# Mutating a minibinder against an MJ1316 domain protein

The target is an MJ1316 RNA cyclic group end recognition domain-containing protein from Cystobacterineae. Its site consists of a helical stretch and neighbouring loops, rich in charged residues.

Target sequence: MSHERFTTSREVYHRIRWDERFNSREFSIGYDAHGETLEEMPFNAFVPDGEIPWHRVWYFKQRHHIVWDRRERLDLLDSSQPPPA

Starting 92-residue minibinder: MKSFEEYLKGFKLSKEEREIGKELYEFFSVLARSGMSSKLVERIGEKAIERVAKEYPGLLKLLREIFKAALRERRRRLREERRKRRAEKKAQ

Predicted starting complex, target first:
Amino acid sequence: MSHERFTTSREVYHRIRWDERFNSREFSIGYDAHGETLEEMPFNAFVPDGEIPWHRVWYFKQRHHIVWDRRERLDLLDSSQPPPA
Amino acid sequence: MKSFEEYLKGFKLSKEEREIGKELYEFFSVLARSGMSSKLVERIGEKAIERVAKEYPGLLKLLREIFKAALRERRRRLREERRKRRAEKKAQ
Repeated sequence: MSHERFTTSREVYHRIRWDERFNSREFSIGYDAHGETLEEMPFNAFVPDGEIPWHRVWYFKQRHHIVWDRRERLDLLDSSQPPPA
Repeated sequence: MKSFEEYLKGFKLSKEEREIGKELYEFFSVLARSGMSSKLVERIGEKAIERVAKEYPGLLKLLREIFKAALRERRRRLREERRKRRAEKKAQ
């Protein structure tokens, strides 16, 4: 785990959206609607800078596997693709 | 790197084009800070520009300008990090 910096939900969103190696249809976003229960929506249903603020985005999944998680500070996005040499 | 609004000067873009351009500006900033190799960063950025330019040809020049600037800033940061790491090693 890198000590330098943890990736933000905004950064993860833009990576999935614009990096061609990712198929956005495979992703879903978990968010806090009411402070106690997380809800989930397809990635392509999320509106950036919309009703759901970035700090309420708690996780991203790819094909039902968590690839980014705010609570656990988990970032597997680059591990789900070949790492750069 | 200049703000996105500063890059917009001299371009006549629709509302939709400005929104897409801003998203790509943010994407390039994230991509430039990534831990991926520079070859991969360049490939991913070029592919994103190609994809957007198919639908929005008016963005091509703007996006190339922004991406080039992001890559310059990335190269400067990596060089500085290498210098700092060498200096810290010598001080040990």

The starting binder sets its second and third helices against target His14, Arg15, Trp18 and their neighbours. All structures and outcomes are computed rather than measured, and may be mistaken. Each round mutates the best design so far, and only improvements are carried forward.

## Round 1: p.Arg33Gln/p.Leu40Arg

The binder with p.Arg33Gln/p.Leu40Arg is expected to bind far less avidly than the starting design. Binder Arg33 originally forms a salt bridge with target Glu11, close to the like-charged target Arg5, while binder Leu40 rests on target Pro84. The variant has no reliable placement, so the cost of losing the bridge or the nonpolar contact is only an inference.

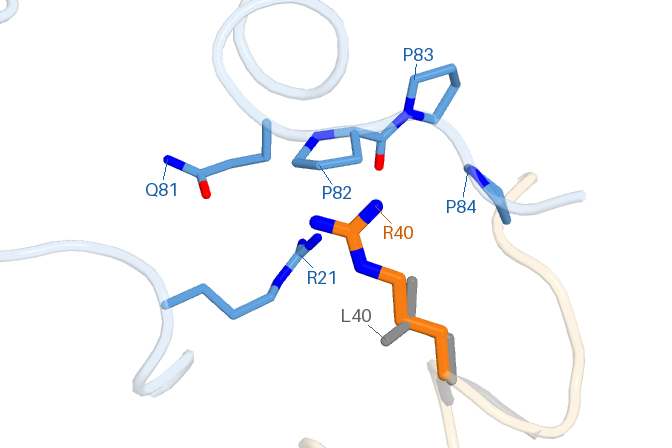
Binder p.Leu40Arg is overlaid on the earlier pose, with the old side chain gray, the new one orange and target residues, including Arg21 and Pro84, blue. Only one of the repeated predictions is pictured each time, with dashes for its possible hydrogen bonds; only those that persist from model to model count as bonds in the text.

## Round 2: p.Glu23Thr/p.Val30His

Next is p.Glu23Thr/p.Val30His, which is predicted to hurt binding. Binder Glu23 hydrogen-bonds to target Trp18, and binder Val30 lies against target Glu11 and Arg15. The new contacts are uncertain, but threonine may be too short for that bond, and histidine too bulky for valine's place.

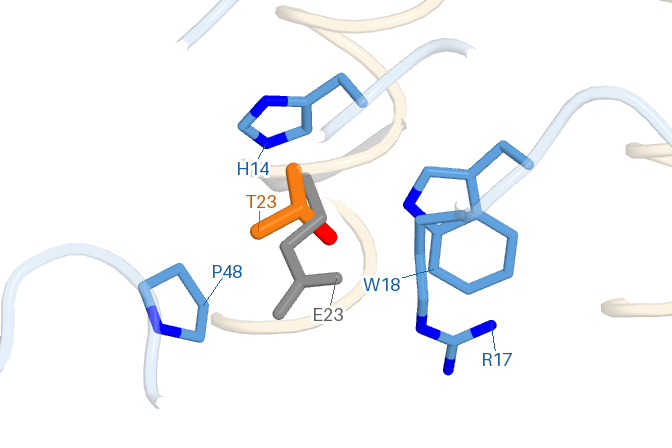
Binder p.Glu23Thr is overlaid on the earlier pose beside target His14 and Trp18.

## Round 3: p.Glu26Arg/p.Leu40Met

The p.Glu26Arg/p.Leu40Met variant is compared with the starting design, and its predicted binding is worse. Binder Glu26 pairs with target Arg10 and touches target His14, so arginine plausibly turns attraction into repulsion. Methionine may also disturb the contact with target Pro84, although no dependable complex confirms either effect.

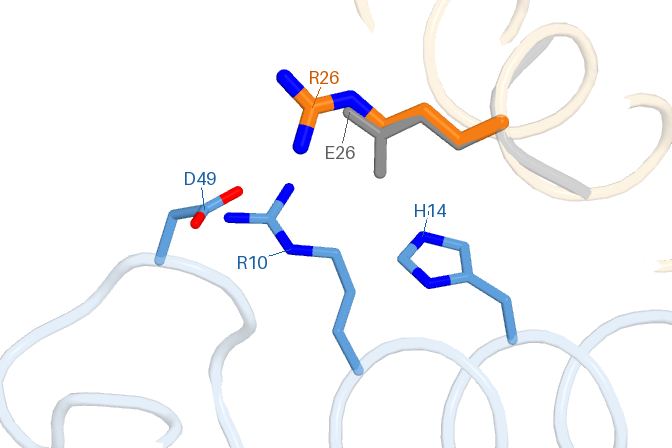
Binder p.Glu26Arg is superimposed on the earlier pose near target Arg10, His14 and Asp49.

## Round 4: p.Glu23Leu/p.Lys47Leu

Introducing p.Glu23Leu/p.Lys47Leu greatly decreases predicted affinity. Binder Glu23 bonds to target Trp18, and binder Lys47 lies against the acidic target Glu20. Leucine offers neither a hydrogen-bonding group nor a charge, which may explain why the variant finds no clear position on the target.

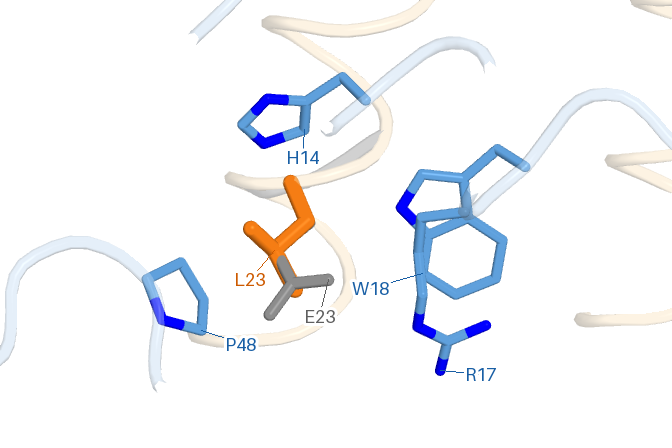
Binder p.Glu23Leu is laid onto the earlier pose beside target His14 and Trp18.

## Round 5: p.Ile44Arg/p.Arg51Asp

With p.Ile44Arg/p.Arg51Asp, the binder is expected to bind much less avidly. Binder Ile44 sits against target Asp19 and Arg21, and binder Arg51 hydrogen-bonds to the backbone of target Arg17 despite their like charges. The new arrangement is unresolved. Aspartate would remove that repulsion but cannot donate the bond, while the incoming arginine may repel target Arg21.

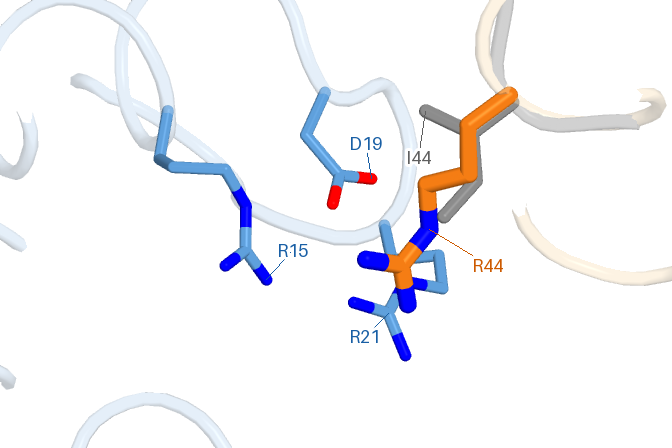
Binder p.Ile44Arg is overlaid on the earlier pose near target Arg15, Asp19 and Arg21.

## Round 6: p.Phe27Ile/p.Ile44Arg/p.Ala48Met

The next combination, p.Phe27Ile/p.Ile44Arg/p.Ala48Met, severely hurts modelled binding. Binder Phe27 spans target His14, Arg15, Trp18 and Asp19, a surface that isoleucine probably cannot cover. Binder Ile44 is again replaced, and binder Ala48, which only grazes target Trp18, gains bulk. No convincing pose emerges, and the effects cannot be separated.

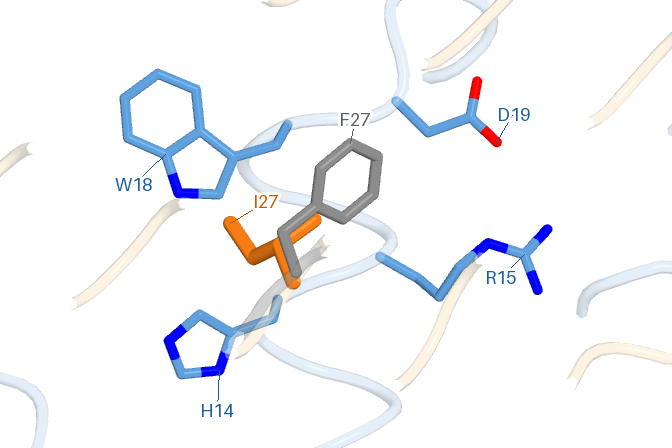
Binder p.Phe27Ile is laid onto the earlier pose among target His14, Arg15, Trp18 and Asp19.

## Round 7: p.Ile44Gln/p.Arg51Met

Set against the starting design, p.Ile44Gln/p.Arg51Met is judged far worse in predicted binding. Glutamine puts a polar group where binder Ile44 meets target Asp19 and Arg21, and methionine cannot reproduce the bond from binder Arg51 to the target Arg17 backbone. Either could matter, but the variant's placement is uncertain.

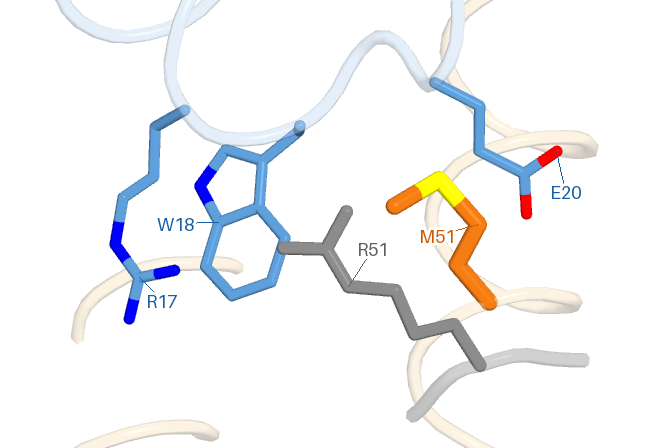
Binder p.Arg51Met is shown with target Arg17, Trp18 and Glu20.

## Round 8: p.Gly21Ala/p.Ser34Gln

Introducing p.Gly21Ala/p.Ser34Gln increases predicted affinity. In a binder loop, Ser34 has no lasting target contact, whereas the longer Gln34 lies against target Arg15 and hydrogen-bonds to it. Binder position 21 makes no steady contact in either form, although alanine may stabilize the second helix. Both mutations are carried forward.

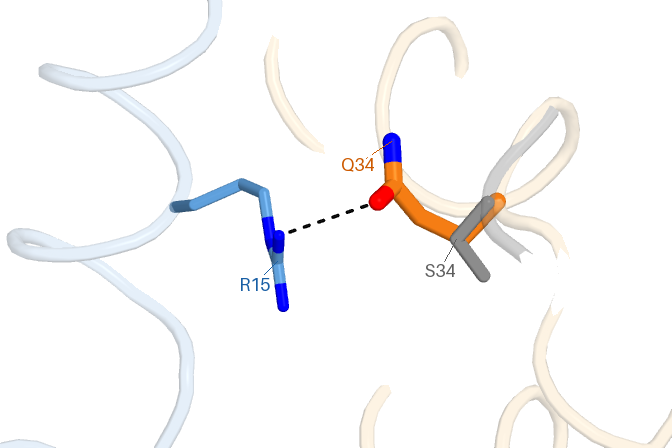
Binder p.Ser34Gln is shown with target Arg15.

## Round 9: p.Glu23Arg/p.Val30Phe/p.Ile44Thr

The binder with p.Glu23Arg/p.Val30Phe/p.Ile44Thr is expected to bind far less avidly than the best design so far. Its contacts cannot be assigned. Unlike binder Glu23, arginine cannot accept a hydrogen bond from target Trp18. Phenylalanine may crowd target Glu11 and Arg15, and threonine offers less packing surface to target Asp19 and Arg21.

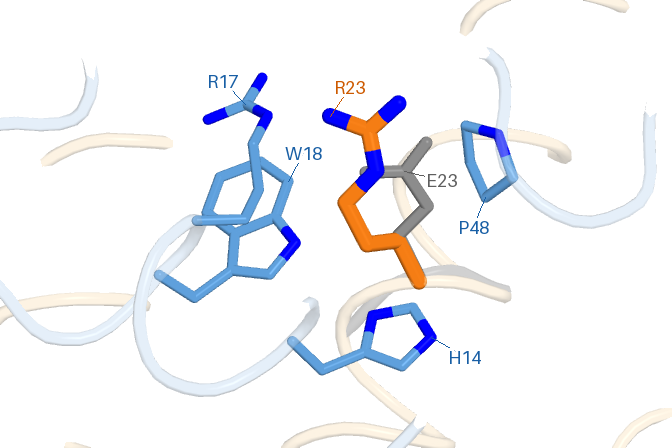
Binder p.Glu23Arg is superimposed on the earlier pose near target His14, Arg17 and Trp18.

## Round 10: p.Leu24Thr/p.Gly35Ile/p.Ile44Leu

Next comes p.Leu24Thr/p.Gly35Ile/p.Ile44Leu, which is predicted to hurt binding greatly. Binder Leu24 leans on target Trp18, a hydrophobic contact that threonine may weaken. Binder Gly35 has no steady partner, and leucine at 44 alters the shape facing target Asp19 and Arg21. Without a trustworthy pose, the cause remains open.

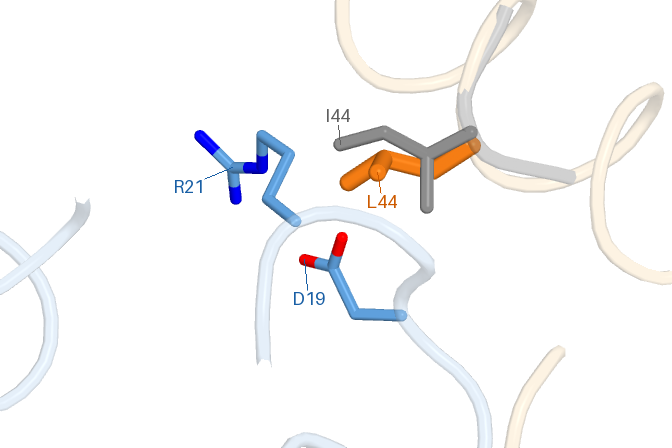
Binder p.Ile44Leu is overlaid on the earlier pose beside target Asp19 and Arg21.

## Round 11: p.Glu19Asp/p.Glu23Gln

The p.Glu19Asp/p.Glu23Gln variant is compared with the best design so far, and its predicted binding is far better. Binder Gln23 keeps glutamate's hydrogen bond and packing with target Trp18 and adds contact with target His14. A neutral amide of the same length may sit more comfortably against these rings. Binder position 19 has no steady target contact before or after, but its contribution cannot be excluded. Both mutations are kept.

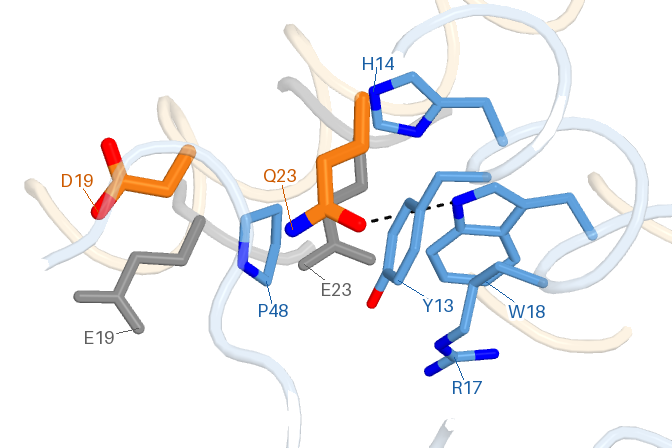
Binder p.Glu19Asp/p.Glu23Gln is shown with target Tyr13, His14, Arg17 and Trp18.

## Round 12: p.Leu24Met/p.Val30Met/p.Met36Pro

Introducing p.Leu24Met/p.Val30Met/p.Met36Pro sharply decreases computed affinity. Beforehand, binder Leu24 meets target Trp18, binder Val30 meets target Glu11 and Arg15, and binder Met36 only brushes target Arg15 and Arg21. The variant cannot be placed reliably. The longer methionines may fit poorly, or proline may distort the loop.

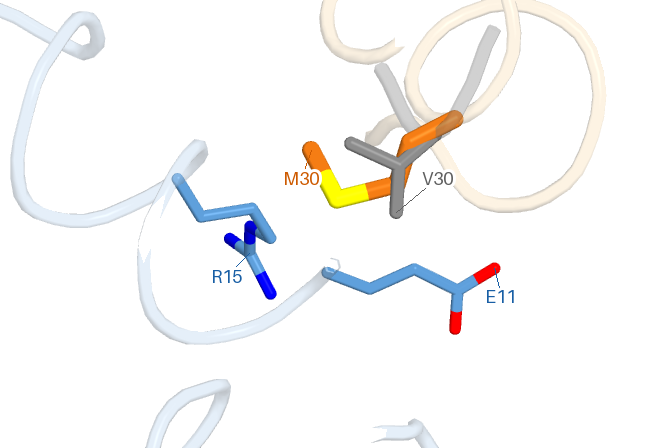
Binder p.Val30Met is laid onto the earlier pose beside target Glu11 and Arg15.

## Round 13: p.Phe27Ile/p.Gln34Asp/p.Ile44Trp

With p.Phe27Ile/p.Gln34Asp/p.Ile44Trp, the binder is expected to bind much less avidly. It loses the broadly contacting ring of its Phe27 and the amide by which its Gln34 bonds to target Arg15. Tryptophan may also be too large beside target Asp19 and Arg21, although the resulting geometry is undetermined.

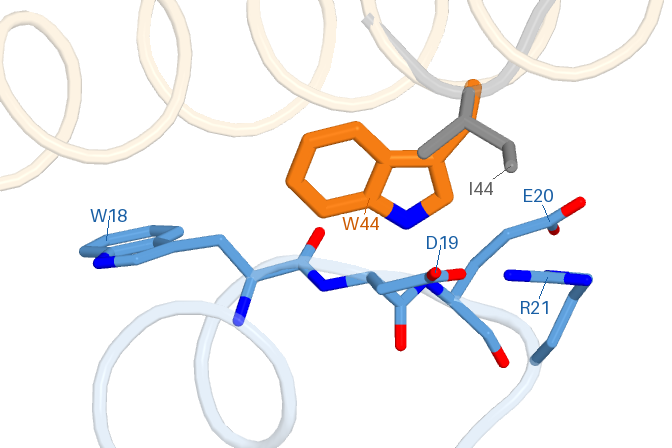
Binder p.Ile44Trp is overlaid on the earlier pose near target Trp18, Asp19 and Arg21.

## Round 14: p.Val30Gly/p.Gly35Pro/p.Arg85Leu

The next set, p.Val30Gly/p.Gly35Pro/p.Arg85Leu, is predicted to help binding. The contacts do not explain this. Binder Gly30 only skims target Glu11, giving up valine's packing there and on target Arg15, and binder Gln34 keeps only its hydrogen bond to that arginine. Binder positions 35 and 85 make no steady target contact before or after, though proline may stiffen the loop. All three mutations are carried forward.

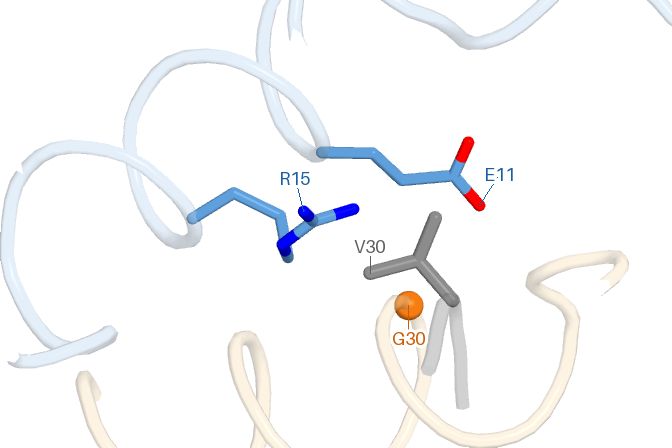
Binder p.Val30Gly is shown with target Glu11 and Arg15.

## Round 15: p.Leu24Phe/p.Gly30Ser/p.Lys47Arg

Against the best design so far, p.Leu24Phe/p.Gly30Ser/p.Lys47Arg is judged far worse in modelled binding. Binder Phe24 still meets target Trp18, binder Ser30 rests more fully on target Glu11, and binder Arg47 adds a salt bridge to target Glu20. However, binder Ile20 and Gln23 lose their packing against target Trp18, as does binder Glu26 against target His14. These losses, perhaps caused by the larger ring, appear to outweigh the gains.

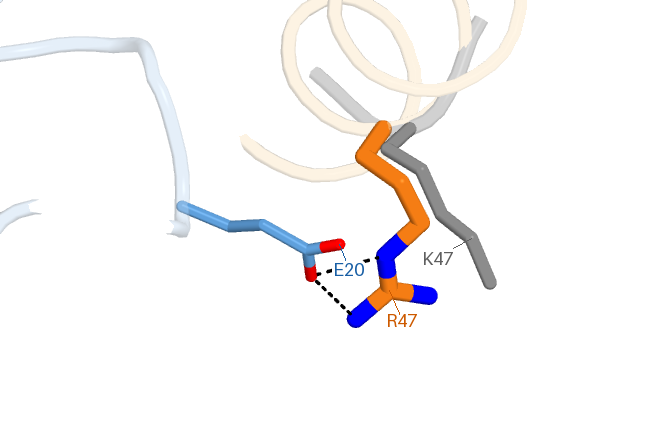
Binder p.Lys47Arg is shown with target Glu20.

## Round 16: p.Gln23Met/p.Arg33Leu/p.Gln34Leu

Introducing p.Gln23Met/p.Arg33Leu/p.Gln34Leu greatly decreases predicted affinity. Binder Gln23 and Gln34 hydrogen-bond to target Trp18 and Arg15 respectively, and binder Arg33 pairs with target Glu11. Nonpolar side chains can make none of these links, which probably explains the lack of a well-defined complex.

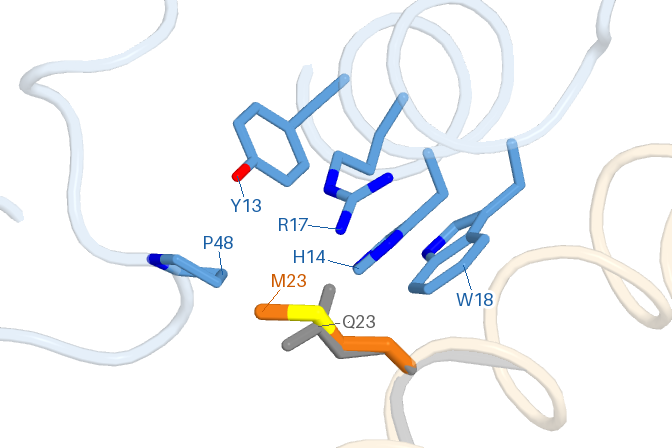
Binder p.Gln23Met is superimposed on the earlier pose beside target His14 and Trp18.

## The resulting design

The overall best is the round 14 design, carrying p.Glu19Asp/p.Gly21Ala/p.Glu23Gln/p.Val30Gly/p.Ser34Gln/p.Gly35Pro/p.Arg85Leu. It is predicted to bind far better than the start, with a confidently modelled interface.

Final sequence: MKSFEEYLKGFKLSKEERDIAKQLYEFFSGLARQPMSSKLVERIGEKAIERVAKEYPGLLKLLREIFKAALRERRRRLREERRKLRAEKKAQ

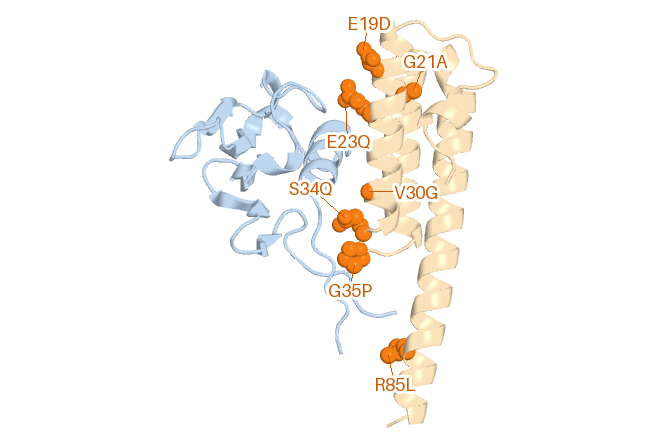
The whole final complex shows the target in pale blue and the binder in pale orange, with side chains that differ from the start as orange spheres.

## What the target wants from a binder

The predictions favor hydrophobic packing around target Trp18, supplied by binder Ile20, Leu24, Val52 and the aromatic Phe27, with binder Ile44 against target Asp19 and Arg21. At binder position 23, they favor a neutral amide that bonds to target Trp18 and also touches target His14.

Around this core, the favored design places long polar side chains. Binder Gln34 and Arg51 hydrogen-bond to target Arg15 and the Arg17 backbone, and binder Lys22 and Arg33 form salt bridges with target Asp49 and Glu11. Binder Glu26 and Lys47 lie against the oppositely charged target Arg10 and Glu20.

The predictions disfavor replacing binder Leu24, Phe27 or Ile44, adding bulk at 30, reversing the charge at 26 or 51, and making the polar contacts nonpolar. A new salt bridge appears not to repay lost packing on target His14 and Trp18. Because every round combines mutations, each single-position preference remains an inference.